# Substitutions in an antibody Fv modelled against TraM

The target is the transcriptional repressor TraM from Agrobacterium fabrum.

Target sequence: MESEDATLTKKVELRPLVGLTRGLHPADLEKLTIDAIRAHRRLVEKADELFQALPESYKSGKEVGGPQHLCYIEASIEMHAQMSAVSTLISILGYIPNATVN

Starting Fv, with VH and VL each numbered sequentially: VH: QVQLQQSGPRLVRPSQTLSLTCAISGDKDKSPFIAWSWIRQSPSRGLEWLGRTYFRGSWQNDYAVSVKSRITVNPDTSRNQFTLQLNSVTPEDTALYYCARTRQVDWLSSGGFEYWGQGTLVTVSS VL: QSALTQPASVSGSPGQSITISCTGTSSDVSRYGLISWYQQHPDKAPKVLLYENSKRASGVSSRFSGSKSGNTASLTISGLQAEDQADYHCSSLTRDGVWVFGGGTKLTVL

Modelled complex:
């Protein structure tokens, strides 16, 4: 029979986080998860702002490339990577913690 | 203020294709987090999300498993509208159909469906 | 099986507070995202009241509040008024990117 830890590792996006957080007090794990959620929200705001600053031809996909477009793409990559971490931490924690405080 | 105006036929025969259009007015923003959805409502199933279209570098689509083999949602940016096509309809597809807009970043960040069309009651019968 | 379970009906008198529940039925408690709530009057489209469990949509009265504890979200309507008589729906965006709706709750104001 597989352990709960081994089963969870097979189901999450960022598998090393299962081992990294092993043995943490529940309050510490919850804090890490809340902090990760808040960081993701800031990355969403940054990506949205950079997209809105693009010329209309970039927003519609008629033009691509160049420094401003890459800046937006990089922010979007960071946002998606952070969401993978958030999703993994929520799976480890077992519930979605209250992170509504701004 | 965003407004969604629906159009399309109200009676469709079984095995035919149901086609609806949702015209968008008042929406000047092209956020990558805006998604355009079709939702239907029937007494037996309540509200049921069918699918969406959204732009993230290119137009993307997601569909509910229950209709995935039969549905297409298409944007029409030149007319500022999007459409629903549901193929091979049966009487079980009889419902009140809505188009709706949401700001949807991910499964933890969504404003819900803030804008809805007026609804189109579509009857599928012979 | 409905993914989100709501009571079929609730009732209250003007001035009272009422609560409508929305309970997820998945064994994976982290599958469901945050809850949004909609009010629907007869022959009208739904109107969003709350999103992300407790955030009020623009223009929505503070008489509407929301919370979530465990796998159950709650919509509370305080100072009940005749115009609150409507159907109420909960909804969640799942981890798989699918929107699910509860079966709806008919609120009667007596």
């Amino acid at each position: 029979m597989e352990s709960e830890d081994a089963t969870l590792t097979k189901k999450v996006e960022l598998r090393p986080l299962v081992g990294l957080t092993r043995g943490l007090h529940p309050a510490d794990l919850e804090k890490l998860t809340i902090d990760a959620i808040r960081a993701h929200r800031r990355l969403v705001e940054k990506a949205d702002e950079l997209f809105q600053a693009l010329p209309e031809s970039y927003k519609s996909g008629k033009e691509v490339g160049g420094p401003q477009h890459l800046c937006y793409i990089e922010a979007s990559i960071e946002m998606h990577a952070q969401m993978s971490a958030v999703s993994t931490l929520i799976s480890i924690l077992g519930y979605i913690p209250n992170a509504t405080v701004n | 203020q965003v407004q969604l105006q629906q159009s399309g036929p109200r009676l469709v025969r079984p095995s035919q294709t149901l086609s609806l259009t949702c015209a968008i007015s008042g929406d000047k923003d092209k956020s990558p987090f805006i998604a355009w959805s079709w939702i239907r409502q029937s007494p037996s199933r309540g509200l049921e999300w069918l699918g969406r279209t959204y732009f993230r570098g290119s137009w993307q689509n997601d569909y509910a498993v229950s209709v995935k083999s039969r549905i297409t949602v298409n944007p029409d940016t030149s007319r500022n509208q999007f459409t629903l096509q549901l193929n091979s309809v049966t009487p079980e597809d009889t419902a009140l159909y809505y188009c709706a807009r949401t700001r949807q970043v991910d499964w933890l960040s969504s404003g819900g469906f803030e804008y809805w069309g007026q609804g189109t009651l579509v009857t599928v019968s012979s | 099986q409905s993914a989100l379970t709501q009571p079929a009906s609730v009732s209250g008198s003007p001035g009272q507070s009422i609560t409508i529940s929305c309970t997820g039925t998945s064994s994976d408690v982290s599958r469901y995202g945050l809850i949004s709530w909609y009010q629907q009057h007869p022959d009208k489209a739904p109107k969003v009241l709350l999103y992300e469990n407790s955030k009020r949509a623009s223009g929505v009265s503070s008489r509407f509040s929301g919370s979530k504890s465990g796998n159950t979200a709650s919509l509370t309507i305080s100072g009940l008024q005749a115009e609150d008589q409507a159907d109420y729906h909960c909804s969640s965006l799942t981890r798989d990117g699918v929107w699910v709706f509860g079966g709806g709750t008919k609120l009667t104001v007596l």

All structures and outcomes here come from computed predictions of the interface, and none has been measured.

## VH p.Leu108Ile / VL p.Ser30Gly / VL p.Arg31Lys

The first variant alters CDR-H3 and CDR-L1. VH Leu108 lies against target Met83, Ile90 and Ile96, while VL Ser30 and VL Arg31 have no consistent partner. Predicted affinity rises slightly over the start, and this variant becomes the template, the design on which further substitutions are made.

VH Ile108 trades target Ile90 for Ile37. VL Lys31 settles against target Gly94 and Tyr95 and forms a main-chain hydrogen bond with Ile96. VL Tyr32 also reaches target Tyr95, although VL Leu34 loses its contact. Closer engagement of CDR-L1 may explain the small gain, but the three substitutions cannot be separated.

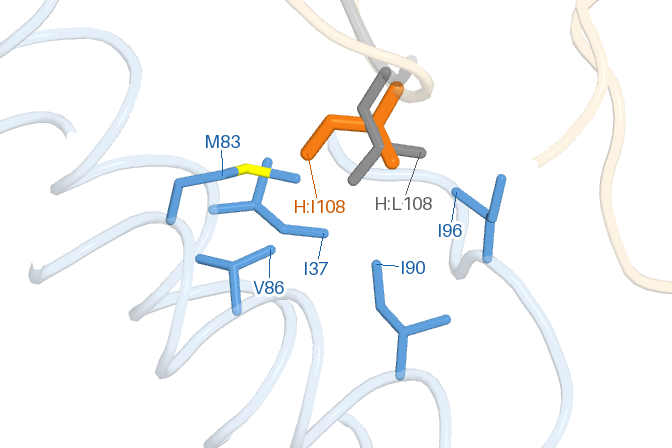
VH p.Leu108Ile, with the old side chain gray, the new one orange, and target Ile37, Met83, Ile90 and Ile96 blue. Each close-up shows one of several predicted models, with close polar atoms joined by dashes; some don't hold up in repeat predictions, and the text doesn't count them.

## VH p.Ser31Arg / VH p.Pro32Tyr / VL p.Arg95Asn

In CDR-H1, VH Ser31 hydrogen-bonds to target Asp48 and VH Pro32 rests on target Phe51. In CDR-L3, VL Arg95 hydrogen-bonds to target Ser87 and Ser91. The predicted effect of replacing all three is strongly unfavorable, so the template stays.

The Fv shifts. VH Arg31 and VH Tyr32 both contact target Asp48 and Phe51, and VL Asn95 ends up at target Lys10. The salt bridge from VH Arg103 to target Asp48 disappears. The bulkier loop probably makes its new contacts at the expense of the original seating.

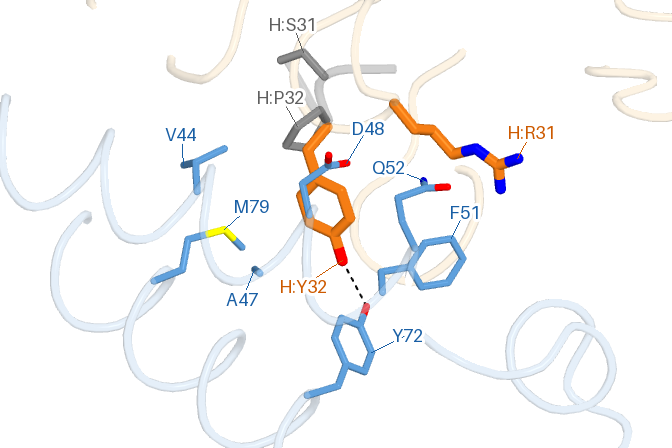
VH p.Ser31Arg / VH p.Pro32Tyr near target Asp48, Phe51 and Tyr72, with the old binder superposed on the new pose.

## VH p.Ser31Thr / VH p.Phe33Val

Here two CDR-H1 residues become β-branched: VH Ser31, the partner of target Asp48, and VH Phe33, which covers target Val44, Asp48 and Met79. Swap in this pair and the Fv ends up a much weaker binder in the prediction. We keep the template.

The model finds no reliable placement, so there are no new contacts to interpret. Valine may be too short to cover the surface under the ring, though the threonine could also contribute.

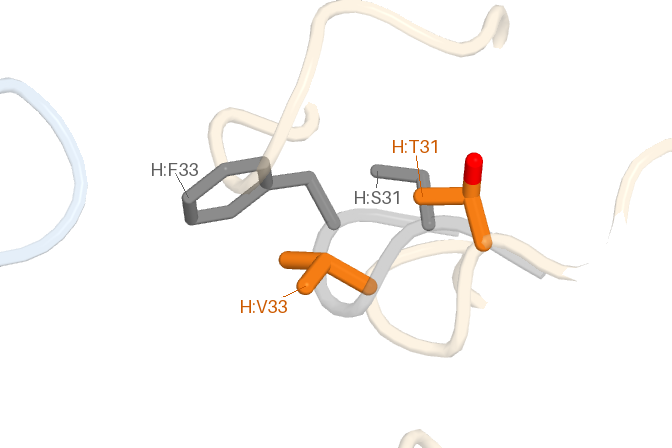
VH p.Ser31Thr / VH p.Phe33Val, with the old binder superposed on the new pose and no target residue near enough to draw.

## VH p.Arg56Glu / VH p.Ser109Ile

VH Arg56 in CDR-H2 only grazes target His80, and VH Ser109 in CDR-H3 makes no lasting contact. Changing them to glutamate and isoleucine helps predicted binding, and both enter the template.

VH Glu56 hydrogen-bonds to target His80, and VH Ile109 lies along a target helix at His40, Arg41 and Val44. A salt bridge also forms between VL Glu52 and target Arg41. Burying more of the helix under an aliphatic side chain is a plausible benefit, but the new polar contacts may share the credit.

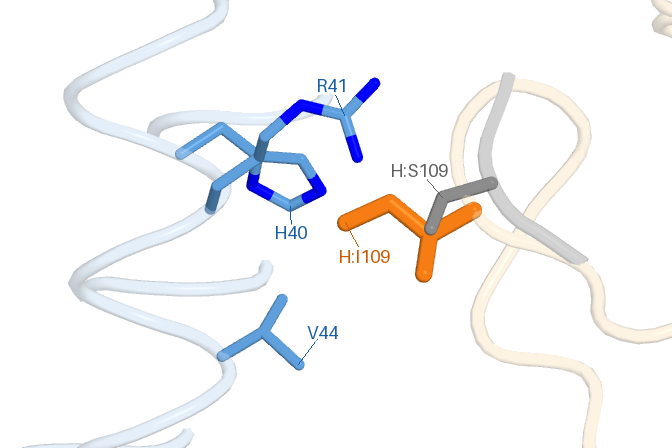
VH p.Ser109Ile beside target His40, Arg41 and Val44.

## VH p.Ile109Phe / VL p.Asn53Asp

A ring now replaces VH Ile109 at target His40, Arg41 and Val44, and an acid replaces VL Asn53, a CDR-L2 residue with no regular partner. Swapping these in leaves a weaker predicted binder, and neither is kept.

VH Phe109 retains target Arg41 and Val44 but loses His40, while VL Asp53 remains unengaged. The bridge from VH Arg103 to target Asp48 breaks, suggesting that the larger side chain disturbs CDR-H3.

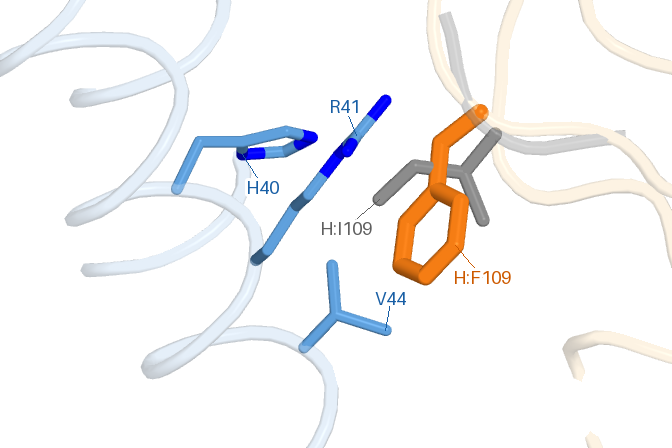
VH p.Ile109Phe beside target His40, Arg41 and Val44.

## VH p.Phe33Lys / VH p.Trp107Tyr / VL p.Ser54Trp

VH Phe33 sits on target Val44, Asp48 and Met79, and VH Trp107 spans target Met83, Ser87, Ile90 and Ile96. VL Ser54 has no stable contact. Following these three substitutions, the Fv is expected to bind far less tightly, and the template stands.

No trustworthy pose emerges. On chemical grounds, putting a charge on one largely hydrophobic patch and a smaller ring on another could undermine both.

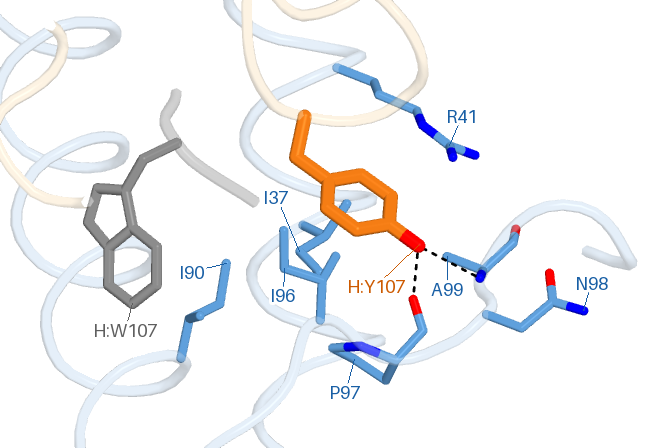
VH p.Trp107Tyr near target Ile37, Ile90 and Ile96, with the old binder superposed on the new pose.

## VH p.Ile108Leu / VH p.Ser110Asn

This variant restores leucine in place of VH Ile108, which now touches target Met83, and replaces the unengaged VH Ser110. Computed affinity stays about level, so the template is unchanged.

VH Leu108 reaches target Ile37, Ile90 and Ile96, and VH Asn110 finds no partner. Target Arg41 loses its contacts with VH Ile109 and VL Glu52, but is also relieved of the nearby positive charge of VL Lys55. These changes may roughly cancel.

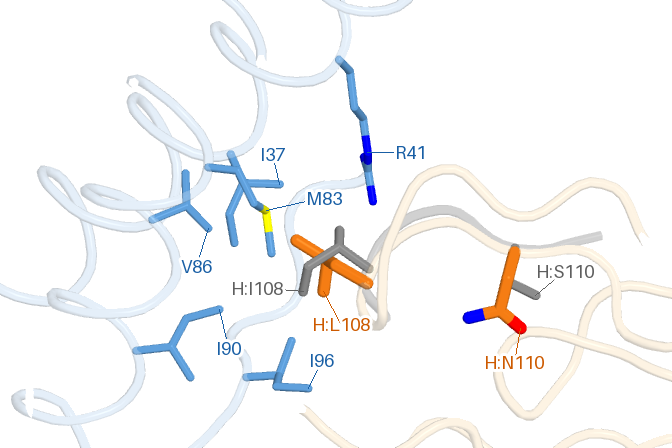
VH p.Ile108Leu / VH p.Ser110Asn with target Ile37, Arg41, Met83, Ile90 and Ile96.

## VH p.Phe33Trp / VL p.Lys31Trp

Tryptophan replaces both VH Phe33, on target Val44, Asp48 and Met79, and VL Lys31, which in this template only brushes target Gly94, Tyr95 and Ile96. The change badly hurts modelled binding and is dropped.

VH Trp33 exchanges target Val44 for Ala47, while VL Trp31 remains peripheral. Salt bridges from VH Lys30 to target Glu56 and from VH Arg103 to target Asp48 are lost. The indole may be too large to sit where the phenyl ring does without displacing its neighbors.

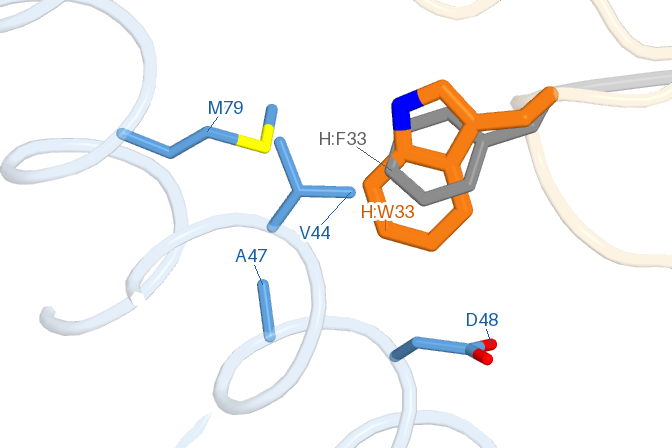
VH p.Phe33Trp with target Val44, Ala47, Asp48 and Met79.

## VH p.Trp59Gly / VH p.Ile108Leu

VH Trp59 in CDR-H2 has no persistent contact with TraM, and VH Ile108 rests on target Met83. Swapping in glycine and leucine leaves a stronger predicted binder, which becomes the template.

VH Leu108 again meets target Ile37, Ile90 and Ile96, and VH Pro32 gains target Asp48. VH Glu56 moves from target His80 to Phe51, and VH Lys30 loses its salt bridge. Since the same leucine brought no gain alongside VH Asn110, removing the tryptophan may matter, perhaps by letting the loops resettle. VH Gly59 itself makes no contact that would explain it.

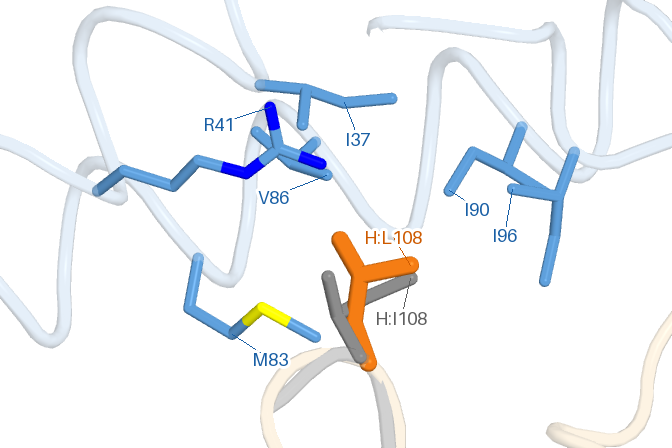
VH p.Ile108Leu among target Ile37, Met83, Ile90 and Ile96.

## VH p.Ser31Tyr / VL p.Tyr32Ile

This pair enlarges VH Ser31, hydrogen-bonded to target Asp48, and shrinks VL Tyr32, which leans on target Ile90 and Ile96. Its computed effect on binding is strongly unfavorable, and we retain the template.

VH Tyr31 bonds to target Gln52 instead, and both VH Pro32 and VH Phe33 come away from target Asp48. VL Ile32 only skims target Ile96. Packing seems to suffer in both chains, so either substitution could be responsible.

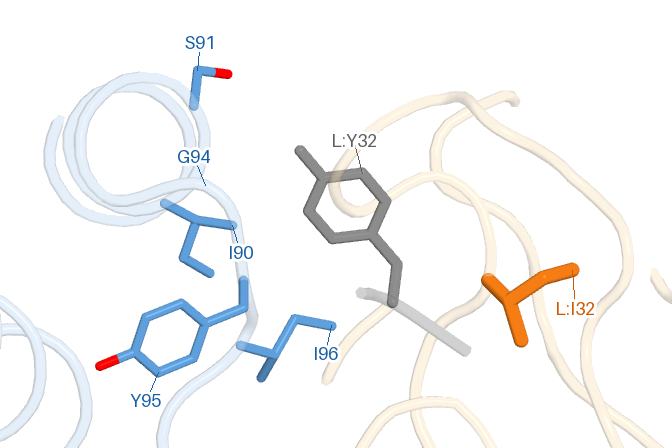
VL p.Tyr32Ile near target Ile90, Tyr95 and Ile96.

## VH p.Leu108Ile / VL p.Ile35Val

VH Leu108, against target Ile37, Ile90 and Ile96, returns to isoleucine, and VL Ile35, without a regular partner, is shortened. Swap these in and the Fv is predicted to bind much like the template, which stays.

VH Ile108 contacts target Met83, Ile90 and Ile96, and VL Val35 remains unengaged. New salt bridges, from VH Arg103 to target Glu45 and VL Glu52 to target Arg41, bring no net gain. This hydrophobic patch appears to accept either isomer.

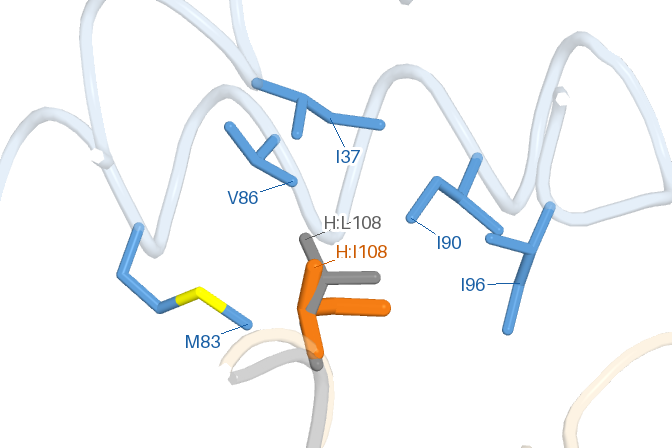
VH p.Leu108Ile among target Ile37, Met83, Ile90 and Ile96.

## VH p.Ser31Asn / VL p.Arg95Ser

Both outgoing residues make hydrogen bonds: VH Ser31 to target Asp48, and VL Arg95 to target Ser87, including its backbone, and Ser91. Following their replacement, the Fv is expected to bind far less tightly. The template is kept.

VH Asn31 only glances off target Asp48, Phe51 and Gln52, and VL Ser95 holds no contact. VH Arg103 also loses its bridge to target Asp48. Polarity alone seems insufficient here, presumably because these bonds need a particular reach and geometry.

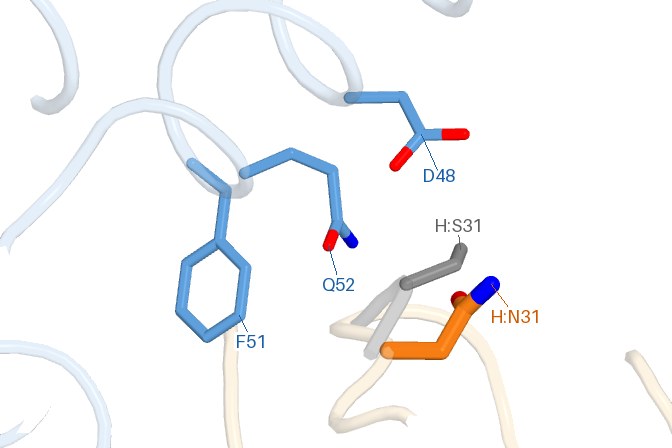
VH p.Ser31Asn near target Asp48, Phe51 and Gln52.

## VH p.Asp106Phe / VH p.Trp107Val

In CDR-H3, VH Asp106 hydrogen-bonds to target His40 and touches Met83, while VH Trp107 covers target Met83, Ser87, Ile90 and Ile96. With phenylalanine and valine in their places, predicted affinity falls sharply, and the variant is set aside.

VH Phe106 keeps target Met83 but cannot supply the hydrogen bond, and VH Val107 scarcely reaches target Ile96. A ring at the neighboring position apparently cannot make up for losing both the broad indole and the carboxylate.

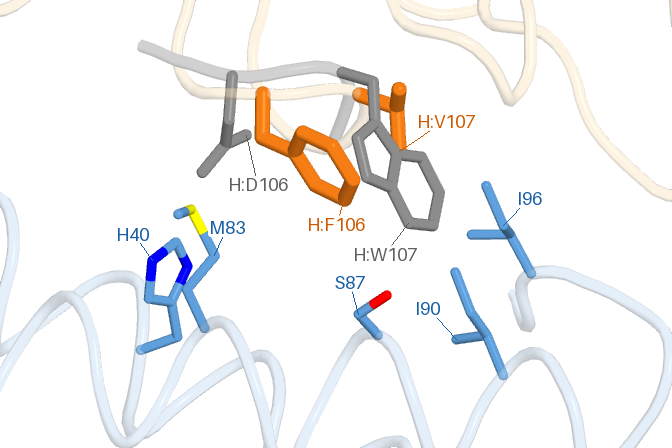
VH p.Asp106Phe / VH p.Trp107Val with target His40, Met83, Ser87, Ile90 and Ile96.

## VH p.Ile109Phe / VL p.Lys31Arg

VH Ile109 now lies against target His40 and Arg41. VL Lys31 touches target Gly94 and pairs with the backbone of Ile96. Changing them to phenylalanine and arginine greatly hurts predicted binding, so the template holds.

VH Phe109 contacts only target Val44. VL Arg31 bonds to the backbone of target Gly94, but the pairing with Ile96 is gone, as is the bond from VH Ser31 to target Asp48. A second setback with VH Phe109 suggests a poor fit, although neither variant tests it alone.

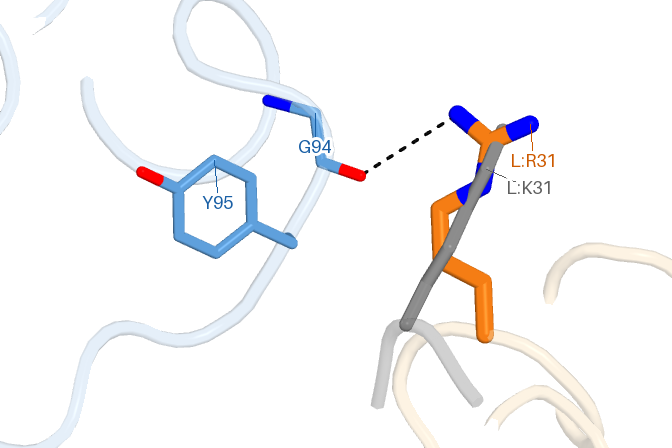
VL p.Lys31Arg beside target Gly94 and Tyr95.

## VL p.Lys31Met / VL p.Gly33Phe

Both substitutions face a target loop, where VL Lys31 engages target Gly94 and Ile96 and VL Gly33 just grazes the latter. Swapping in methionine and phenylalanine leaves a weaker binder in the model, and neither is carried forward.

VL Met31 merely brushes target Gly94 and Tyr95, without the main-chain bond, and VL Phe33 finds no partner. VL Tyr32 also loses target Ile96. Replacing the glycine may alter the shape of CDR-L1, though losing the lysine could matter as much.

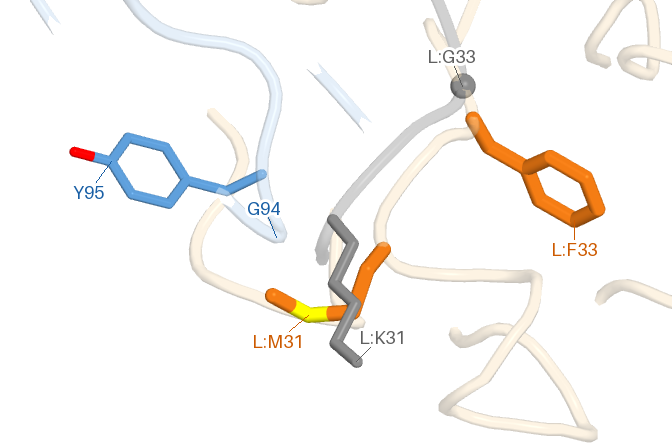
VL p.Lys31Met / VL p.Gly33Phe beside target Gly94 and Tyr95.

## The resulting design and what TraM asks of a binder

The best design is the template established by VH p.Trp59Gly / VH p.Ile108Leu, and it is predicted to bind far better than the start. It carries VH p.Arg56Glu / VH p.Trp59Gly / VH p.Ser109Ile / VL p.Ser30Gly / VL p.Arg31Lys, with VH Leu108 back as it began.

Final sequence: VH: QVQLQQSGPRLVRPSQTLSLTCAISGDKDKSPFIAWSWIRQSPSRGLEWLGRTYFEGSGQNDYAVSVKSRITVNPDTSRNQFTLQLNSVTPEDTALYYCARTRQVDWLISGGFEYWGQGTLVTVSS VL: QSALTQPASVSGSPGQSITISCTGTSSDVGKYGLISWYQQHPDKAPKVLLYENSKRASGVSSRFSGSKSGNTASLTISGLQAEDQADYHCSSLTRDGVWVFGGGTKLTVL

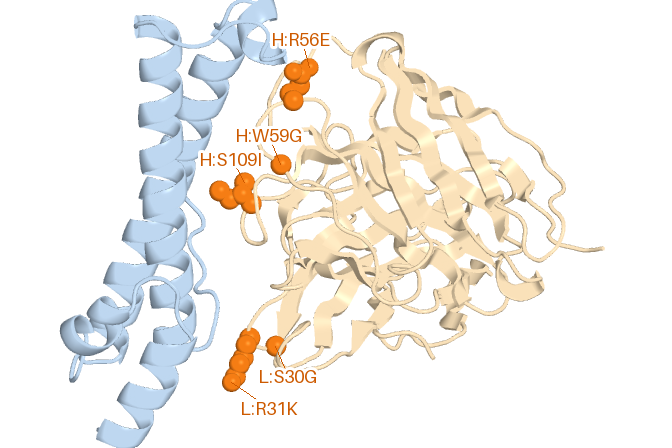
The whole final complex, with TraM pale blue, the Fv pale orange, and side chains that differ from the start as orange spheres.

The predictions favor a hydrophobic CDR-H3 center, with the broad ring of VH Trp107 over target Met83, Ile90 and Ile96, and either leucine or isoleucine at VH position 108. Aliphatic VH Val105 and VH Ile109 suit the helical surface at target His40, Arg41 and Val44. On the flanks, the models prefer VH Pro32 on target Phe51, VH Phe33 on target Val44 and Met79, and VL Tyr32 on target Ile90 and Ile96.

They also favor closely fitted polar contacts: a small VH Ser31 and a positive VH Arg103 at target Asp48, VH Asp106 at target His40, and the long VL Arg95 at target Ser87 and Ser91. VL Lys31 adds backbone pairing with target Ile96.

Because every variant combines substitutions, these preferences remain inferences. Within that limit, the predictions argue against enlarging VH Ser31, replacing VH Phe33, shrinking VH Trp107 or VL Arg95, putting phenylalanine at VH position 109, and adding bulk that costs the contacts around target Asp48.